# Nanobody design against an Enterobacteriaceae FimD/PapC C-terminal domain-containing protein

Target sequence: MADFNTRVGRRVLMTLLYRGLPVPFGAEAKLKEGGSGIVGDDGQVYLTGVPEEGEISVAWSGAKQCTVHYHLAEQPEGASIIMQEEECH

Starting nanobody, numbered sequentially rather than by an antibody scheme: QVQLVESGGGLVQAGGSLRLSCAASGIISIIQFEGWYRQAPGKERELVAGIVLEIDIPYYADSVKGRFTISRDNAKNTVYLQMNSLKPEDTAVYYCAAFRSNSPEGAYWGQGTQVTVSS

The two are predicted to dock like this:
């Protein structure tokens, strides 16, 4: 059994904000480690395999892009998906 | 490899309905997201509706919310887009796309199906 304190790859439902507004619908969010997701309603993106901290590159039309530097919060008891809001710069 | 085949497009009068189908084949076991994009002449391709398969969360562009419904038949590996209350501005080529959870490179795309809504 892998060590619980070093579990790799979390499931995260992340809300991405750019200049205080939701990242546009349809943007692509890419983990530095290779996972990706498509931004849906209200800046929301589902990502799997998310390390405890790292970078996410976010891009949309017109070559617009930003970067998220995140650190995942401690998981509450019973929660299997981390829900977290992040600023994309 | 994943292959996507769209069907169900056509000509319909405003207010009408169409149902698009996207049948997937090949190595599909880890597809994380399936979506419908559309591209009208002179416009950029845009996401219309998508579904995150692991958590079964559908997403819709504001312009289609309440009129379009995305759904999936897992037994047939087929994603549907039910389009109701169609408007002339829905006229476009509709493309199915699929993303794999462990691959950051590109989406798989279908050939496209034309939807034309006459006023």
């Amino acid at each position: 059994m892998a060590d619980f304190n070093t579990r790799v790859g979390r499931r995260v439902l992340m809300t991405l904000l750019y200049r205080g507004l939701p990242v546009p619908f349809g943007a692509e969010a890419k983990l530095k480690e290779g996972g990706s997701g498509i931004v849906g309603d209200d800046g929301q993106v589902y990502l799997t395999g998310v390390p405890e901290e790292g970078e996410i590159s976010v891009a949309w039309s017109g070559a617009k892009q930003c970067t998220v530097h995140y650190h995942l919060a401690e998981q509450p008891e019973g929660a299997s998906i981390i829900m977290q809001e992040e600023e994309c710069h | 490899q994943v292959q996507l085949v769209e069907s169900g497009g056509g000509l319909v009068q405003a207010g009408g309905s169409l149902r698009l189908s996207c049948a997937a084949s090949g190595i599909i076991s880890i597809i994380q997201f399936e979506g419908w994009y559309r591209q009208a002449p002179g416009k950029e391709r845009e996401l219309v509706a998508g579904i995150v398969l692991e958590i079964d969360i559908p997403y819709y562009a504001d312009s289609v919310k309440g009129r379009f419904t995305i759904s999936r038949d897992n037994a047939k590996n087929t994603v549907y887009l039910q389009m109701n209350s169609l408007k002339p501005e829905d006229t476009a080529v509709y493309y199915c796309a699929a993303f794999r959870s462990n691959s950051p490179e590109g989406a798989y795309w279908g050939q496209g199906t034309q939807v034309t809504v006459s006023s």

All structures and binding outcomes here come from computation, not from experiment.

## Candidate 1

What does S101N in CDR3 do to the starting design?

Expected affinity is essentially unchanged. The binder's Ser101 only grazes the target's Gly35, Ser36 and Thr48. The longer asparagine hydrogen-bonds to Thr48, and binder Phe99 reaches target Glu28, but without evident benefit. The starting sequence remains the working design.

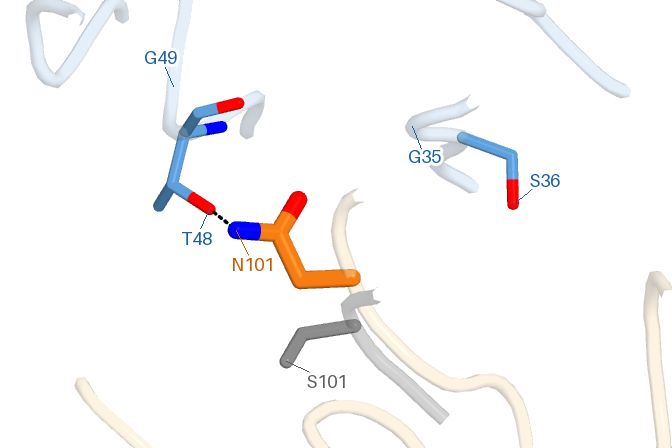
S101N near target Gly35, Ser36 and Thr48, with the old side chain gray, the new one orange and target residues blue. The close-ups each come from a single predicted structure, whose polar contacts are dashed; only those that persist from model to model count as bonds in the text.

## Candidate 2

How does F33M/Y59I fare?

It is expected to reduce affinity sharply and is dropped. Originally, CDR1's Phe33 rests on target Ile38, and CDR2's Tyr59 on target Phe25, Gly40 and Asp41. With both rings gone, no reliable binding arrangement emerges, so the new contacts are uncertain and neither replacement can be singled out.

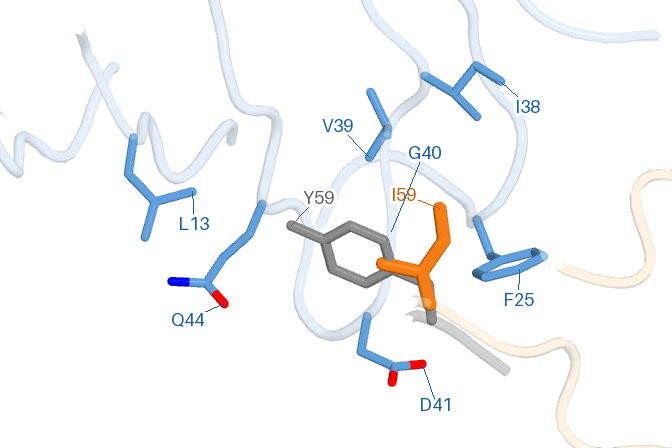
Y59I beside target Phe25, Gly40 and Asp41.

## Candidate 3

What follows from I55S/S101T?

A large loss of affinity is expected, and the working design stands. Serine offers little of the nonpolar surface that CDR2's Ile55 lays against target Tyr46, while threonine adds a branch at CDR3's lightly engaged position 101. Either could matter, but the modelled complex is too uncertain to tell.

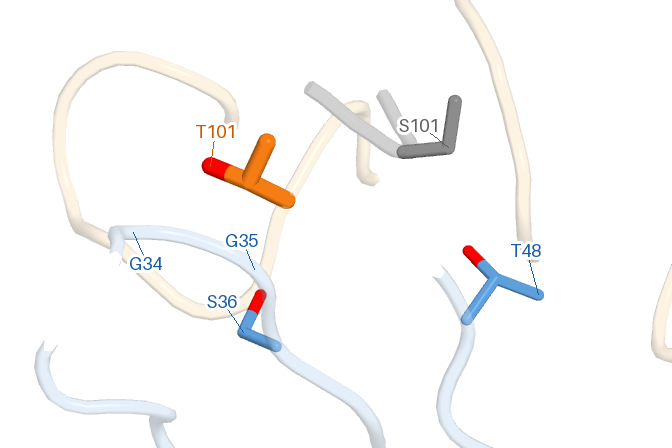
S101T laid onto the earlier design's pose, near target Gly35, Ser36 and Thr48.

## Candidate 4

What happens with F99Y/P104S, both in CDR3?

The pair is expected to enhance affinity and becomes the working design. Tyr99 keeps phenylalanine's contact with target Ile38 and adds Glu28, a plausible neighbor for its hydroxyl. Where Pro104 skims target Lys30 and Gly34, the more flexible serine lies against Lys30 with a backbone hydrogen bond.

Elsewhere, binder Gln32 hydrogen-bonds to target Thr48 and binder Tyr59 reaches target Val39, although the framework's Asp62 approaches the like-charged target Asp41.

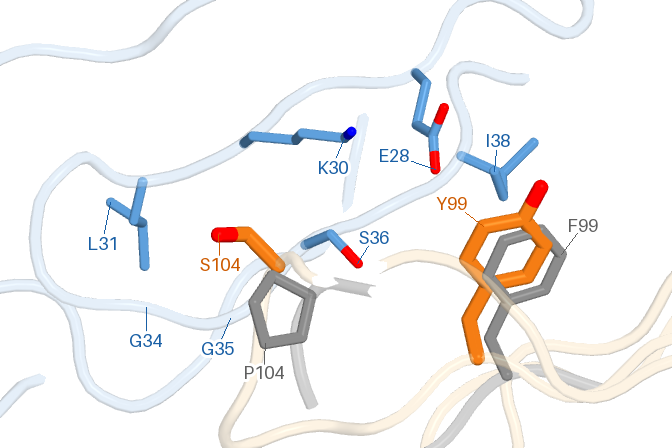
F99Y/P104S with target Glu28, Lys30, Gly34 and Ile38.

## Candidate 5

Where does E54Y/R100K lead?

Affinity is expected to fall steeply, so neither replacement is kept. CDR2's Glu54 forms a salt bridge with target Arg11 and a hydrogen bond with Tyr46; tyrosine retains only the packing against Tyr46. In CDR3, lysine brushes target Gly35 and Ser36 just as Arg100 does, making position 54 the likelier cause.

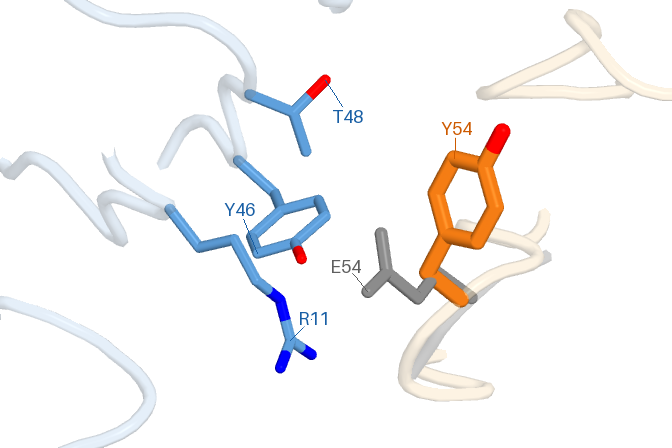
E54Y beside target Arg11, Tyr46 and Thr48.

## Candidate 6

How does CDR3 respond to S104R/G106A?

These replacements are expected to reduce affinity and are set aside. Arg104 exchanges serine's contacts with target Lys30 for packing on Gly34 and a hydrogen bond to Lys32's backbone. Its positive charge may sit poorly among these lysines. Ala106 also loses glycine's faint contact with target Glu28.

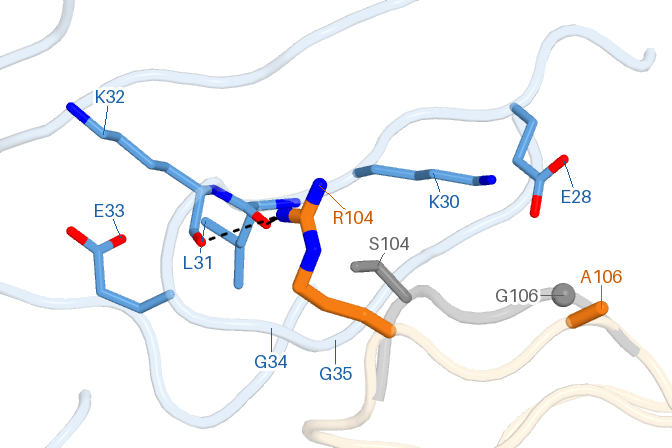
S104R/G106A near target Glu28, Lys30, Lys32 and Gly34.

## Candidate 7

What is the effect of Q32N/F33Y in CDR1?

The expected drop in affinity is large, and the working design stays. Gln32 hydrogen-bonds to target Thr48 and the backbones of Ser36 and Tyr46. Asparagine, apparently too short, loses these bonds. Tyr33 still meets target Ile38, though its hydroxyl may carry a separate cost.

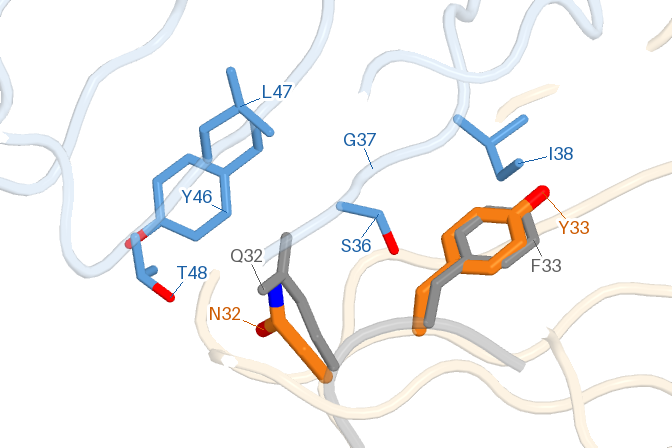
Q32N/F33Y with target Ser36, Ile38, Tyr46 and Thr48.

## Candidate 8

What comes of Q32A/S104P?

This candidate is expected to reduce affinity and is not retained. Alanine lacks Gln32's amide and makes no lasting target contact. Restoring CDR3's proline preserves the backbone hydrogen bond to target Lys30 but loses the packing there. Both losses may contribute.

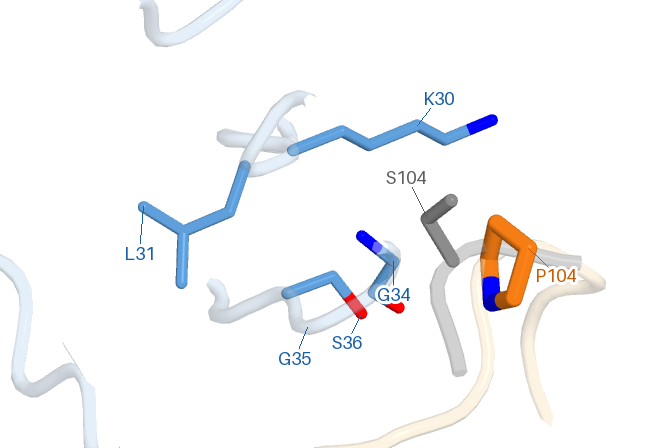
S104P near target Lys30, Leu31 and Gly34.

## Candidate 9

How does Y59L/G106I compare with the working design?

Much weaker binding is expected, so it is discarded. Leu59 keeps target Phe25 and Gly40 but gives up tyrosine's contact with Val39 and hydrogen bond to Ile38's backbone. Ile106 finds no stable partner, and binder Tyr99 loses target Glu28, perhaps because bulk at 106 disturbs CDR3.

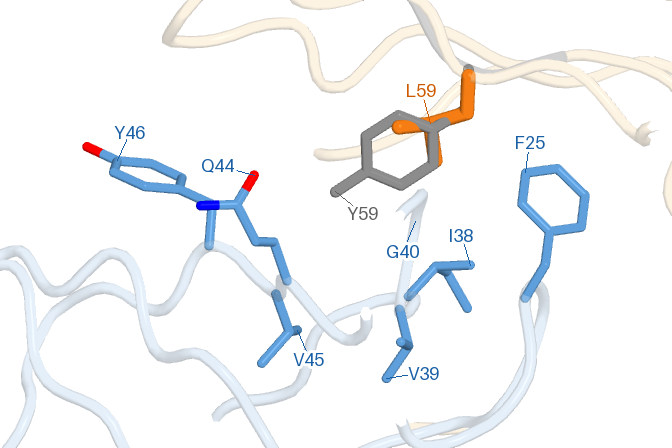
Y59L beside target Phe25, Ile38, Val39 and Gly40.

## Candidate 10

What does E54Y do alone?

It is expected to reduce affinity sharply and is rejected. Tyrosine again lies against target Tyr46 without glutamate's hydrogen bond or its salt bridge to Arg11. The loss therefore does not require R100K, and suggests that packing cannot substitute for the carboxylate.

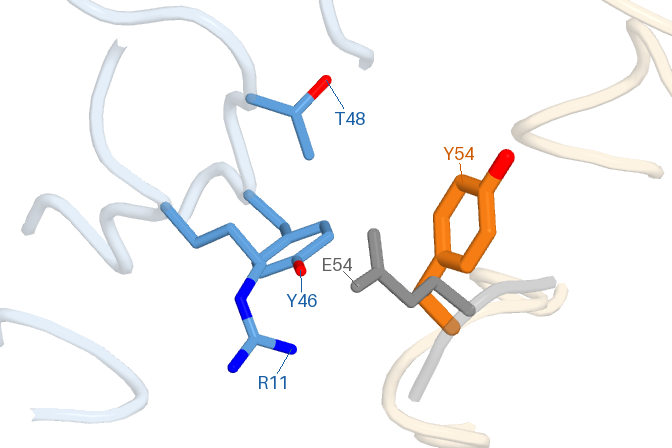
E54Y with target Arg11, Tyr46 and Thr48.

## Candidate 11

What does Y99R bring to CDR3?

Lower affinity is expected, and Tyr99 stays. Arginine keeps target Ile38 and turns the Glu28 contact into a salt bridge, while binder Asn102 gains a hydrogen bond to target Thr48. However, binder Gln32 loses Thr48, and binder Tyr59 shifts from target Val39 toward Asp41 and Gln44. The new charge pair seems not to repay this rearrangement and the lost ring.

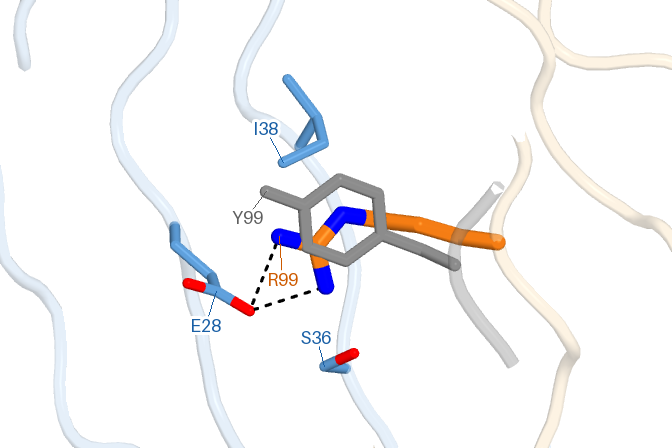
Y99R near target Glu28, Ser36 and Ile38.

## Candidate 12

How does F33H perform?

A steep decline in affinity is expected, so Phe33 remains. Histidine still touches target Ile38, but its smaller, polar ring is probably a poorer partner for that hydrocarbon side chain. Binder Gln32 and Tyr59 also lose target Thr48 and Val39, respectively.

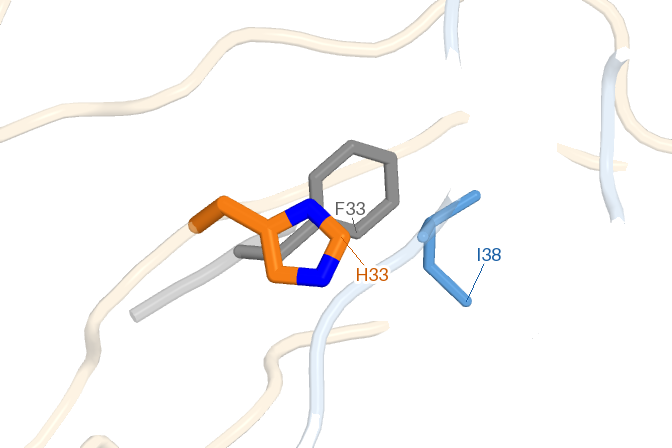
F33H beside target Ile38.

## Candidate 13

What results from G106N?

It is expected to reduce affinity, and glycine is kept. Gly106 hardly reaches target Glu28, and asparagine makes no persistent contact, so local contacts explain little. Binder Gln32 and Tyr59 again lose target Thr48 and Val39, suggesting that glycine's backbone freedom helps seat the nanobody.

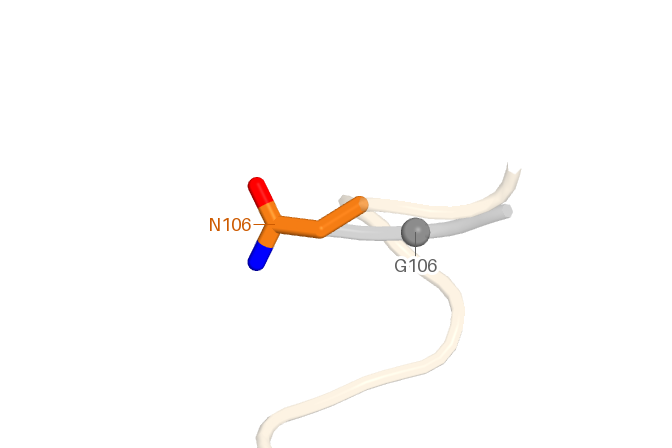
G106N with the old binder laid onto the new pose and no target residue close enough to draw.

## Candidate 14

What changes with E54D?

This replacement is expected to enhance affinity and joins the working design. Aspartate preserves the salt bridge to target Arg11, along with the hydrogen bond and packing at Tyr46. Unchanged contacts cannot explain the gain, though a shorter side chain may sacrifice less freedom on binding.

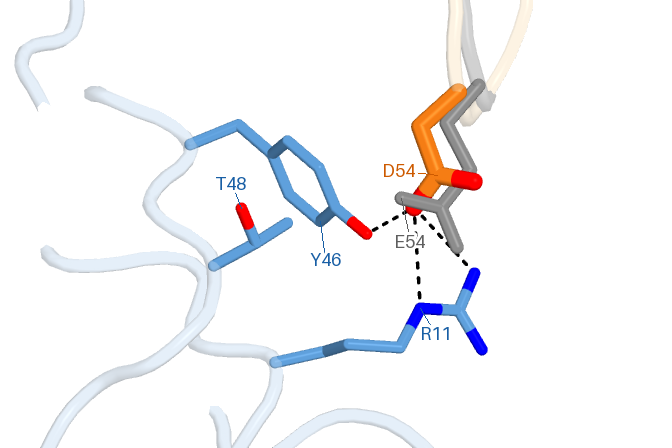
E54D beside target Arg11, Tyr46 and Thr48.

## Candidate 15

How does D54L/Y59W in CDR2 turn out?

Affinity is expected to drop greatly, and the pair is abandoned. No dependable complex is predicted. Leucine cannot reproduce Asp54's polar bonds to target Arg11 and Tyr46, and tryptophan may crowd tyrosine's place on target Phe25 and Ile38 through Gly40, but their effects cannot be separated.

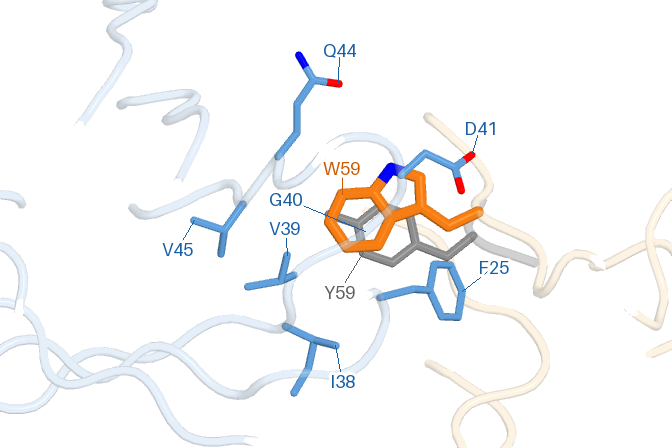
Y59W near target Phe25, Ile38, Val39 and Gly40.

## Candidate 16

What does I55L/Y99H yield?

The combination is expected to reduce affinity and goes no further. Leu55 keeps target Tyr46 and adds Ile81, but the smaller His99 holds only Ile38, losing Glu28. Binder Tyr59 also slides from target Ile38 and Val39 toward Asp41 and Gln44. These losses may outweigh the added nonpolar contact.

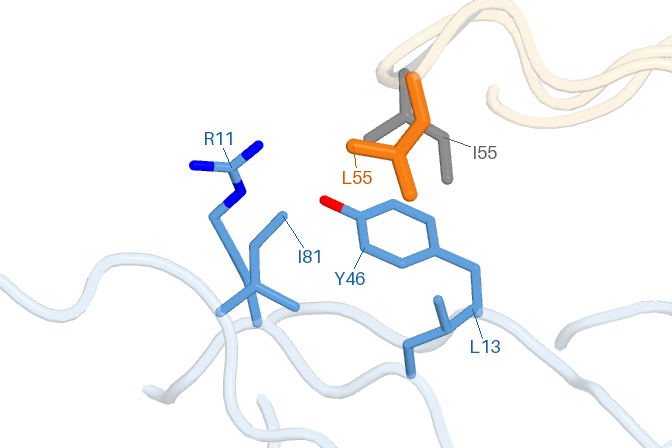
I55L with target Arg11, Leu13, Tyr46 and Ile81.

## Candidate 17

What is the outcome of Y59I/N102D?

Enhanced affinity is expected, making this the working design. Ile59 keeps target Phe25 and Gly40 while giving up Ile38 and Val39. CDR3's Asp102 only skims target Gly34 and Gly35, much as asparagine skims Gly35.

The gain may lie elsewhere: binder Arg100 and Ser101 form backbone-to-backbone hydrogen bonds with target Ser36 and Gly35, respectively, and binder Asp54 reaches target Thr48. Neither replacement earns sole credit, but isoleucine's acceptability here casts suspicion on F33M in candidate 2.

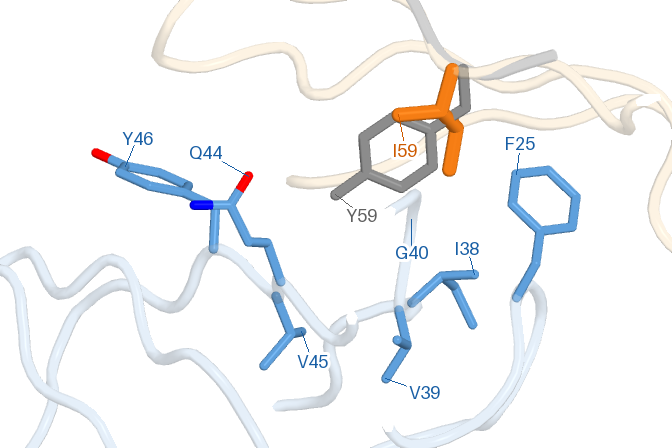
Y59I beside target Phe25, Ile38, Val39 and Gly40.

## Candidate 18

What does S101N do in this setting?

No appreciable change in affinity is expected, so serine stays. Both residues hydrogen-bond to target Gly35 backbone to backbone, which plausibly makes the side-chain difference unimportant.

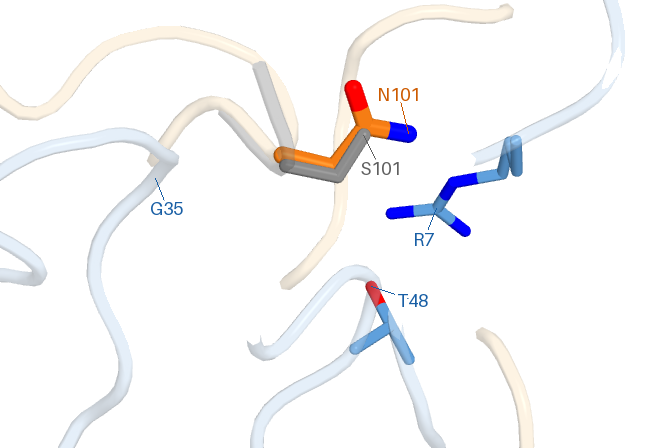
S101N near target Arg7, Gly35 and Thr48.

## The resulting design

Candidate 17, carrying E54D/Y59I/F99Y/N102D/P104S, is best overall. Its interface is confidently modelled, and it is expected to bind far more strongly than the starting nanobody.

Final sequence: QVQLVESGGGLVQAGGSLRLSCAASGIISIIQFEGWYRQAPGKERELVAGIVLDIDIPIYADSVKGRFTISRDNAKNTVYLQMNSLKPEDTAVYYCAAYRSDSSEGAYWGQGTQVTVSS

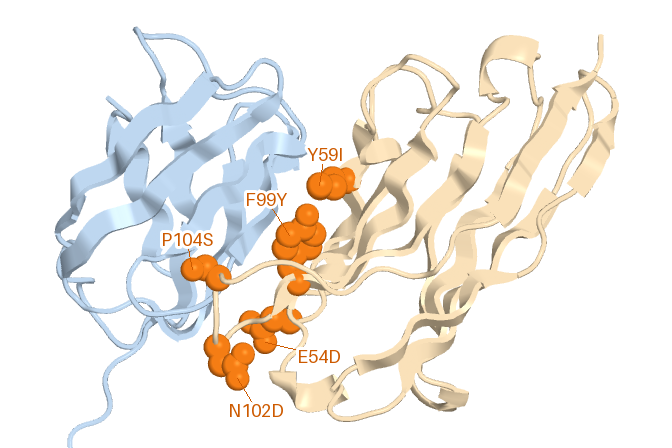
The whole final complex, with the target pale blue, the binder pale orange and side chains that differ from the start as orange spheres.

## What this target wants

The predictions favor an acid at binder position 54, preferably aspartate, facing target Arg11 and Tyr46, with nonpolar Val52 and Ile55 also against Tyr46. Target Ile38 suits the binder's Phe33 and Tyr99, while binder Gln32 has the reach to hydrogen-bond with target Ser36 and Thr48.

Target Phe25 takes nonpolar contacts from binder Ile59 and framework Leu47 and Ala61, and framework Lys65 pairs with target Asp41. In CDR3, the favored arrangement runs the backbone along target Gly34 to Ser36, with a small Ser104 against target Lys30 and glycine at 106. Position 101 accepts serine or asparagine.

The predictions argue against removing the acid at 54, placing histidine at 33 or arginine at 99, and enlarging Gly106. Shortening Gln32 also looks unfavorable, although it is tested only alongside other replacements.